# Fitting a helical minibinder to a CHAP domain

A tryptophan in a surface loop is the most distinctive residue of this binding site, offering a broad aromatic face in the company of tyrosines and aspartates. It belongs to our target, a CHAP domain-containing protein from Gemella morbillorum. The binder is a 63-residue miniprotein that meets the site with two helices and the loop between them.

Target sequence: MATNSWVDNGRYYVGPSGAWEQSIGKSATGRASLDSVLNIARNYLGVQSGSEEHKKIVDAYNSVNPKPVGYTAKYSDDWCDIFVTTVFQQAGLSHLIGRECGVQRHIGILEQKGIWKGKTQPKVGDIVTFDWDGGGWADHIGIVESVNNGVITTIEGNSAQYAGDTAPTKVNRKTYNWDSRYIKGYARPMY

Starting binder sequence: VTAEQAANRRRLRELRALIRQLSQMLQYLAQHDLGGPDDPAFRRTVAAYRRAKEEYREILRRQ

Modelled complex:
Amino acid sequence: MATNSWVDNGRYYVGPSGAWEQSIGKSATGRASLDSVLNIARNYLGVQSGSEEHKKIVDAYNSVNPKPVGYTAKYSDDWCDIFVTTVFQQAGLSHLIGRECGVQRHIGILEQKGIWKGKTQPKVGDIVTFDWDGGGWADHIGIVESVNNGVITTIEGNSAQYAGDTAPTKVNRKTYNWDSRYIKGYARPMY
Amino acid sequence: VTAEQAANRRRLRELRALIRQLSQMLQYLAQHDLGGPDDPAFRRTVAAYRRAKEEYREILRRQ
Repeated sequence: MATNSWVDNGRYYVGPSGAWEQSIGKSATGRASLDSVLNIARNYLGVQSGSEEHKKIVDAYNSVNPKPVGYTAKYSDDWCDIFVTTVFQQAGLSHLIGRECGVQRHIGILEQKGIWKGKTQPKVGDIVTFDWDGGGWADHIGIVESVNNGVITTIEGNSAQYAGDTAPTKVNRKTYNWDSRYIKGYARPMY
Repeated sequence: VTAEQAANRRRLRELRALIRQLSQMLQYLAQHDLGGPDDPAFRRTVAAYRRAKEEYREILRRQ
């Protein structure tokens, strides 16, 4: 199987893992772009910290220059924003959200791009950010997969499954009330 | 590796584990819409989380 190449007359990019990706630079519509982001994120569900798949996410993040803040991400780093950045990168959509590995710095980019909405009714495809301690410095980030009756479902990297879980963190699907005290706010990429 | 460097490495590993554990508790609270400033256990968890992150960052600055 081909890796790091375009296949099917340029409709698909095959990344380092051999996984099919949407054609980078061929995204035409907002729905196709949104679907690409969500499908890539879904394909990562279950990927654990320390796995080969996790390391490939970090390597993909590091493969694009310039690196955010001149920093080469390490496998031991918290990787929730590395995950979100890499998902958009692999969809060919880095320009929609910018690139970061630090959630609070990334919010600054989202604000400068004019897509930060704050804590308002979310939509599918939004970026959700969290501030666990309410201190004003965001701790965590994910992608809104669905919204139903005020409840969001997210896909998140570096996510624990439950309290007291000794297993490695992973790419995980979670649910929250959209207005949870722990949510800092939402950004809305212009798919 | 100096004794100080080895001690810092051990403390960083301890702090990573503590931060992970506390963030998992906070994530659980978020998923279940629990916790809040009137809950003493919540306040202790938040305080411990903030202290651990501060110490972790301070040790990194010294390296």

Every structure and every verdict on binding here comes from prediction, not measurement.

At the start, the target's Trp132 is touched by Leu26, Gln27 and Ala30 from binder helix 1 and by Tyr49 from helix 2. The target's Tyr182 meets binder Ala30, Leu34 and Phe42, while its Asp133 and Asp139 face helix 2. Each design is made from, and compared with, the best one so far, which we call the reference.

## Helix 2 and the connecting loop

The first design carries F42I in helix 2 and is expected to reduce affinity. In the reference, binder Phe42 rests against the ring of target Tyr182. With isoleucine the complex cannot be placed reliably, so there are no new contacts to read. Isoleucine is also hydrophobic, but it is shorter and branches near the backbone, and it may reach the tyrosine poorly.

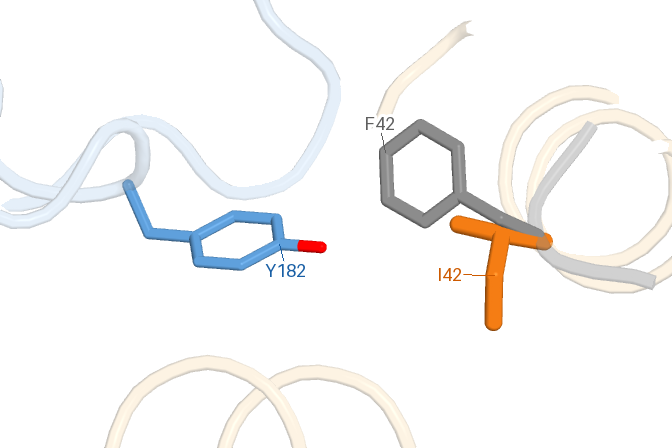
F42I beside target Tyr182, with the old side chain in gray, the new one in orange and the target in blue. Here and below, any dashes link polar atoms that lie close in one sampled model; the text counts only contacts that most of the models share.

V46Y, one turn along the helix, is also expected to hurt. Binder Val46 lies against target Asp133, and the tyrosine version yields no trustworthy model of the complex. A plausible reading is that a large ring does not fit where a compact side chain sits.

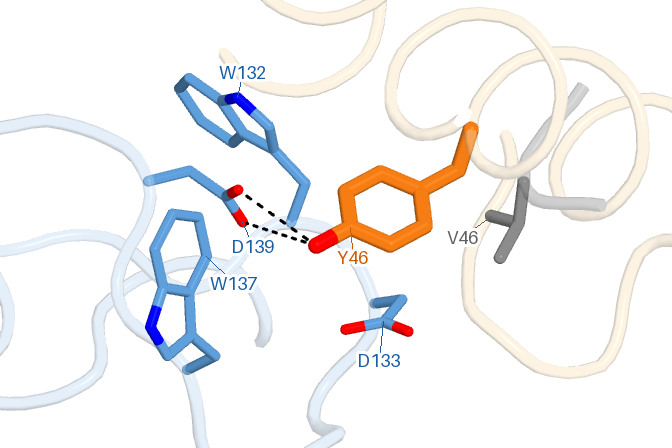
V46Y with target Trp132, Asp133, Trp137 and Asp139.

In the binder's loop, G35D is expected to reduce affinity. The backbone of Gly35 hydrogen-bonds to target Arg181, so an aspartate might seem well placed for a salt bridge, yet its binding arrangement is uncertain. Glycine allows backbone angles that other residues find costly, and the loop may depend on them.

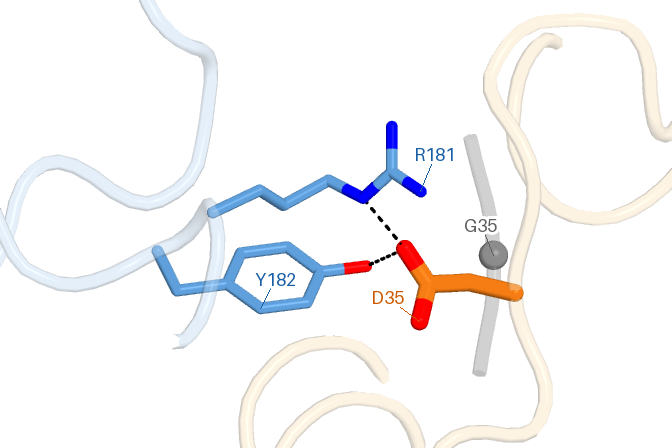
G35D near target Arg181 and Tyr182.

With F42E, predicted affinity stays about the same. Glutamate replaces the ring contact with a hydrogen bond to target Tyr182 and a salt bridge to Arg181, and binder Leu26 now touches Tyr182. Meanwhile, binder Gln27, Leu34 and Gly35 lose their hydrogen bonds to target Ala160, Tyr182 and Arg181, respectively. Gains and losses appear to cancel, and Phe42 stays.

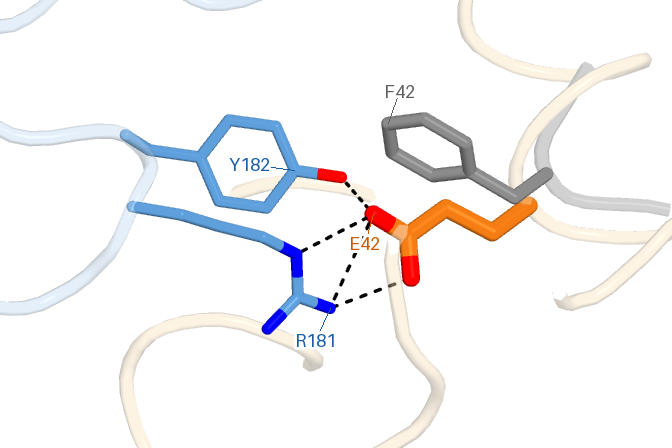
F42E alongside target Arg181 and Tyr182.

The change R50N is expected to hurt. Binder Arg50 engages target Asp133 thoroughly, lying against it, pairing with its charge and hydrogen-bonding to its backbone. Asparagine is neutral and much shorter, so it probably cannot do the same work, although the model is too uncertain to show this.

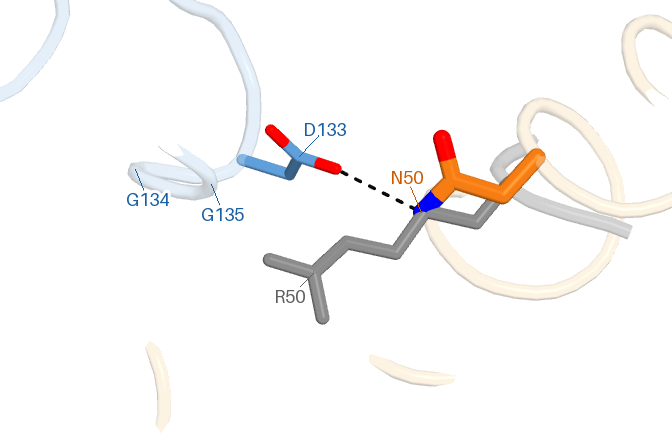
R50N with target Asp133, Gly134 and Gly135.

Back in the loop, G35P is expected to reduce affinity. No dependable complex emerges, leaving the fate of the backbone bond to target Arg181 unknown. Proline restricts the backbone and lacks an amide hydrogen. Since aspartate also fares poorly, the likelier common cause is the loss of glycine's flexibility or small size.

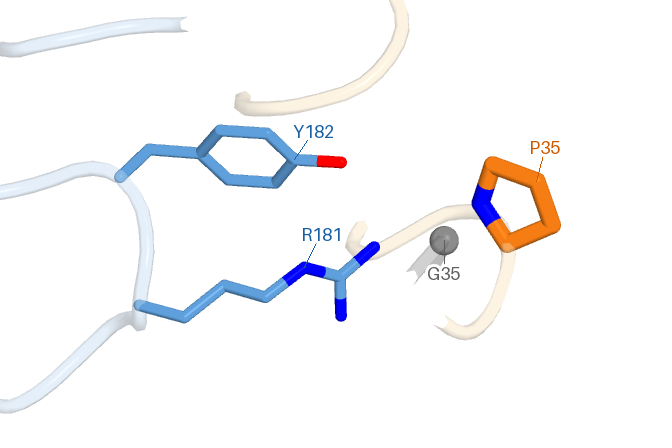
G35P next to target Arg181 and Tyr182.

## Around the target's Trp132 and Tyr182

A30L, in helix 1, is expected to reduce affinity sharply. The methyl group of binder Ala30 nestles among target Trp132, Tyr176 and Tyr182. The leucine version has no reliable placement, which suggests that these rings leave too little room for a larger side chain, however well it matches their hydrophobic character.

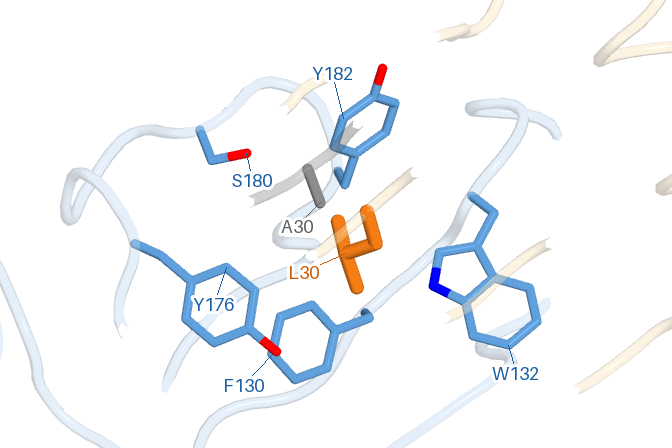
A30L among target Phe130, Trp132, Tyr176, Ser180 and Tyr182.

G36W is expected to make little difference. Binder Gly36 only grazes target Arg181 and Tyr182, and tryptophan does no more than brush Arg181. Elsewhere, binder Arg20 gains bonds to target Ser76 and Asp78, and binder Tyr28 meets target Tyr162, with no clear predicted benefit. This loop position seems to tolerate bulk, but the change is not kept.

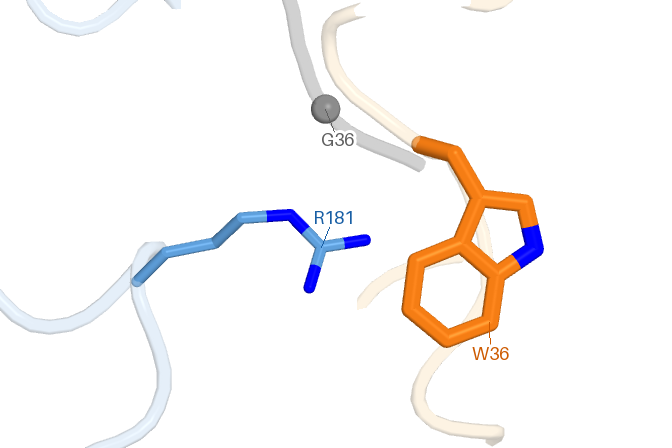
G36W near target Arg181.

The next design combines R20Y, L26W and A30G, and is expected to hurt badly. In the reference, binder Arg20 contacts target Ala167 and Pro168, while Leu26 and Ala30 both touch target Trp132. The altered complex is too uncertain to interpret. The new rings may crowd the interface, and glycine may loosen the helix, but we cannot separate these effects.

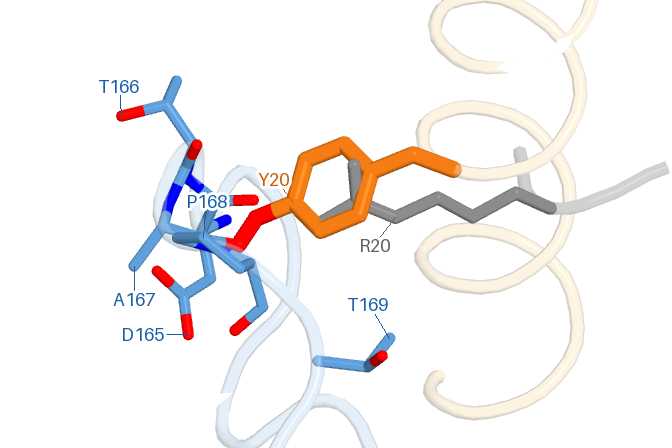
R20Y beside the target stretch from Asp165 to Thr169.

V46T is expected to enhance affinity, and this design replaces the starting sequence as the reference. Threonine sits against target Asp133 just as valine does, and binder Gly35 loses its bond to target Arg181, so the contacts do not explain the gain. Perhaps a hydroxyl suits the acidic neighbor, provided it comes on a side chain of valine's size and without tyrosine's bulk.

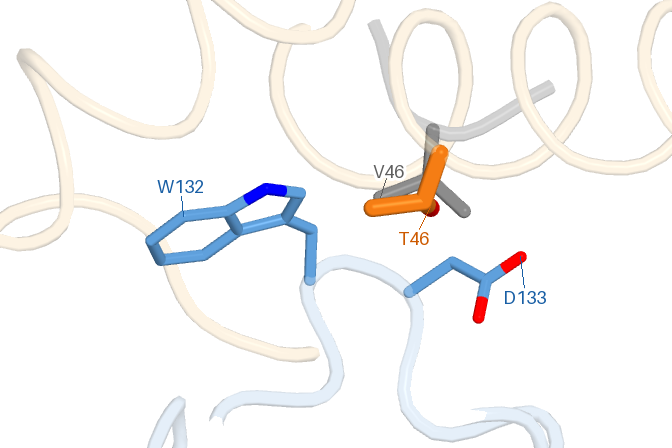
V46T with target Trp132 and Asp133.

Adding L26F is expected to help, and it too is carried forward. Binder Leu26 touches only target Trp132, whereas phenylalanine reaches both Trp132 and Tyr182. Its broad, flat ring probably covers this aromatic surface more fully than a branched aliphatic chain can.

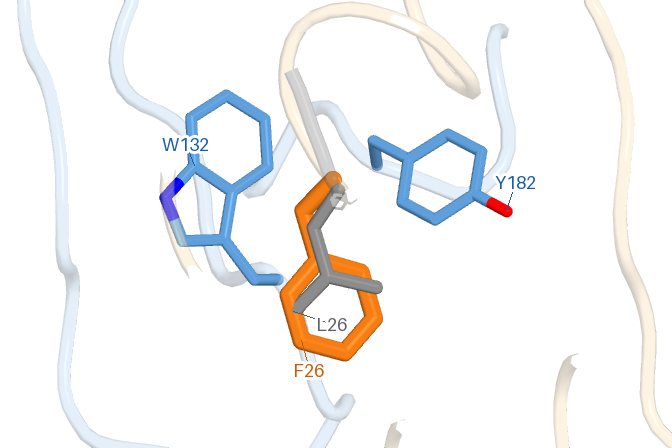
L26F with target Trp132 and Tyr182.

On this reference, A30F is expected to reduce affinity greatly. Binder Ala30 here lies against target Tyr176 and Tyr182, and phenylalanine leaves the binder without a credible fit. Together with the leucine result, this points to a size limit. A ring that suits position 26 is apparently too much one helical turn away.

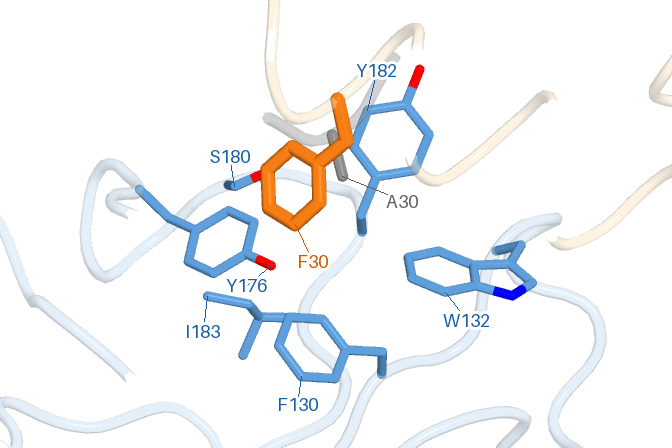
A30F amid target residues including Phe130, Trp132, Tyr176 and Tyr182.

L29E is expected to hurt. Binder Leu29 leans on target Tyr182 in the reference, and glutamate keeps that contact while adding a hydrogen bond to it. The contacts alone do not account for the result. One possibility is that drawing a charged group partly out of water costs more than the new bond repays.

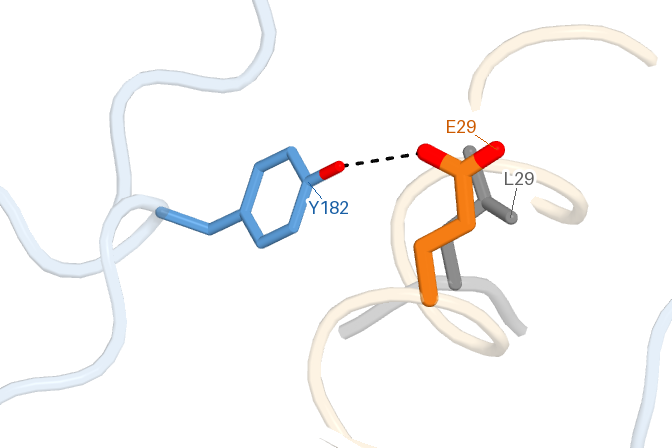
L29E beside target Tyr182.

At the same position, L29F is expected to leave affinity essentially unchanged and is not adopted. The new ring touches target Tyr182, as leucine does. However, binder Phe26 loses contact with that tyrosine, and binder Lys53 loses its salt bridge to target Asp133. Any advantage from the larger side chain may be offset by these losses.

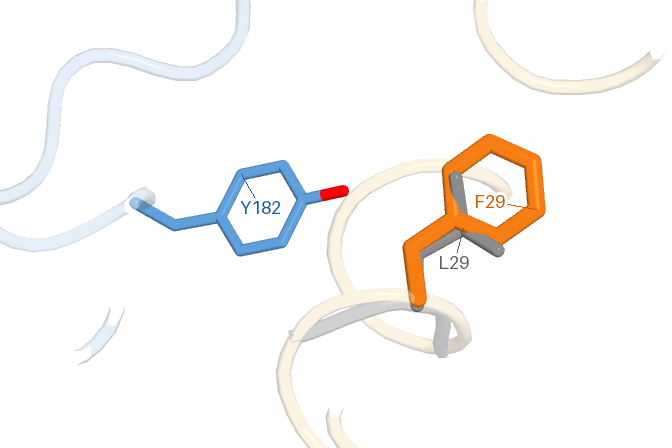
L29F beside target Tyr182.

## Helix 1, from the target's Gly164 loop to its aromatic patch

Together, Q24A, M25T and L29W are expected to enhance affinity, and all three enter the reference. Binder position 24 shifts its contact from target Ala160 to Gly164 and Asp165. Position 25 trades a contact with target Ala163 for a hydrogen bond to the Gly164 backbone, and Trp29 takes over leucine's place against target Tyr182.

The surroundings adjust too. Binder Gln21, Gln27 and Gln31 gain packing against target Thr166, Ala160 and Tyr176, respectively. Binder Phe26 parts from target Tyr182, binder Asp33 from target Asn177, and binder Lys53 from target Asp133. Shorter side chains may let the helix settle closer to the target loop, but no single change can claim the credit.

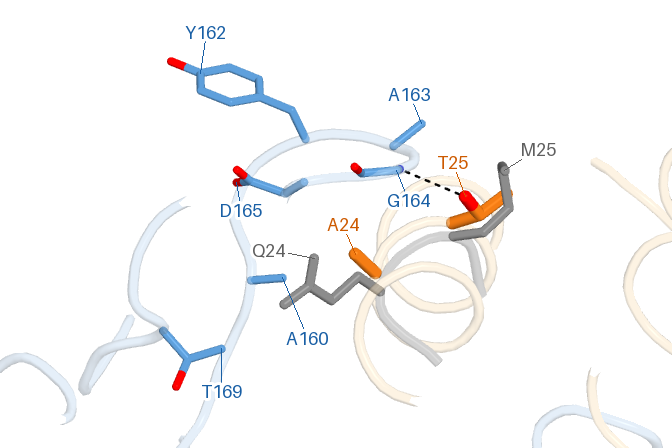
Q24A and M25T with target residues including Ala160, Ala163, Gly164 and Asp165.

A design with A24D, A30S and R50K is expected to hurt severely. Binder Asp24 touches target Ala160 instead of Gly164 and Asp165, perhaps because the two aspartates repel. Ser30 keeps alanine's contacts. Lys50 still touches target Asp133 but lacks arginine's salt bridge and backbone hydrogen bond, despite having the same charge.

Binder Arg20 also loses its bonds to target Ser76 and Asp78, and Gln21 leaves target Thr166. New contacts from binder Phe26 to target Asp133 and from Gln31 to target Thr175 evidently do not compensate. Which change matters most remains open.

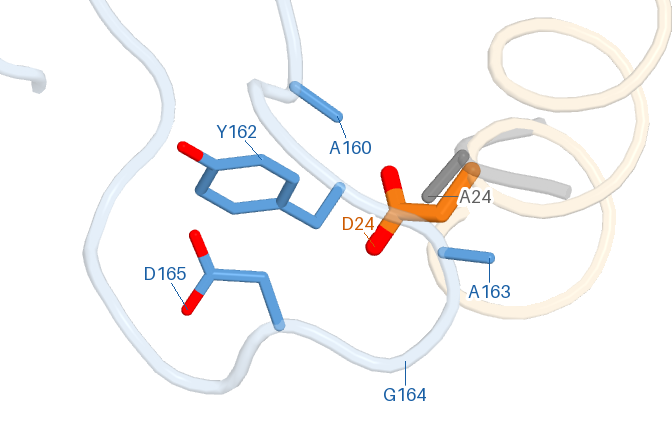
A24D with target Ala160 and Tyr162 through Asp165.

F26D alone is expected to reduce affinity steeply. Binder Phe26 rests on target Trp132 in the reference. Aspartate touches both Trp132 and Tyr182, while binder Ser23 loses its hydrogen bond to Trp132. Touching more residues need not mean a better fit: a carboxylate among these rings probably gives up water without finding a charged partner.

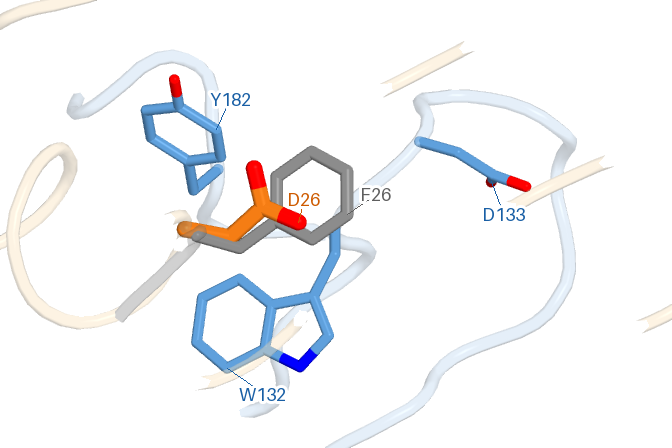
F26D with target Trp132, Asp133 and Tyr182.

Combining T25Y, F26M and W29L is expected to hurt greatly. Binder Tyr25 scarcely reaches target Gly164, where threonine makes a hydrogen bond. Met26 and Leu29 still meet target Trp132 and Tyr182, respectively, but without rings of their own. Binder Ala24 loses target Gly164 and Asp165, and Gln31 loses target Tyr176, although Asp33 regains its bond to target Asn177. Bulk beside the loop and reduced aromatic contact could both contribute.

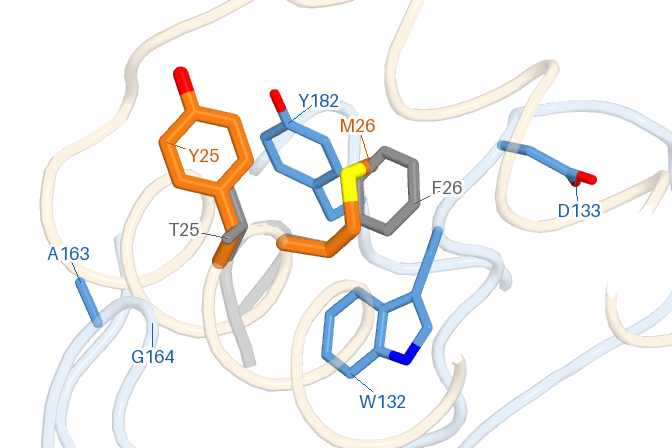
F26M and T25Y with target Trp132, Asp133, Ala163, Gly164 and Tyr182.

## The interface as a whole

The best design overall carries Q24A, M25T, L26F, L29W and V46T. It is expected to bind far more strongly than the starting design, and its interface is predicted with confidence.

Final binder sequence: VTAEQAANRRRLRELRALIRQLSATFQYWAQHDLGGPDDPAFRRTTAAYRRAKEEYREILRRQ

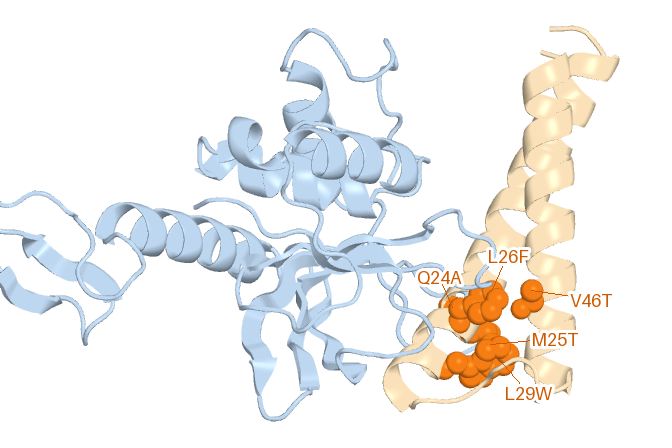
The whole final complex, with the target in pale blue, the binder in pale orange and side chains that differ from the start as orange spheres.

At the target's aromatic patch of Trp132, Tyr176 and Tyr182, the predictions favor phenylalanine at binder position 26 and a small alanine at 30. Position 29 accepts hydrophobic side chains, with tryptophan in the best design. Position 42 does about equally well with phenylalanine or glutamate, each of which reaches Tyr182. Beside the target's Gly164 loop, compact Ala24 and Thr25 are favored, though the evidence comes only from combined changes.

At the target's acidic pair, the predictions favor binder Thr46 and Arg50 against Asp133. Binder Tyr49 and Lys53 bond to target Asp139, and Gln27 links target Trp132, Ala160 and Lys174, but these three positions are never varied, so their importance is inferred from structure alone. In the binder's loop, glycine remains the preferred residue at 35.

The predictions argue against bulk at binder positions 30 and 46, negative charge at 26 and 29, isoleucine at 42, asparagine at 50, and aspartate or proline at 35. Overall, they favor rings where the target's aromatic surface has room, small residues where the fit is close, and a long, positive side chain facing the target's Asp133.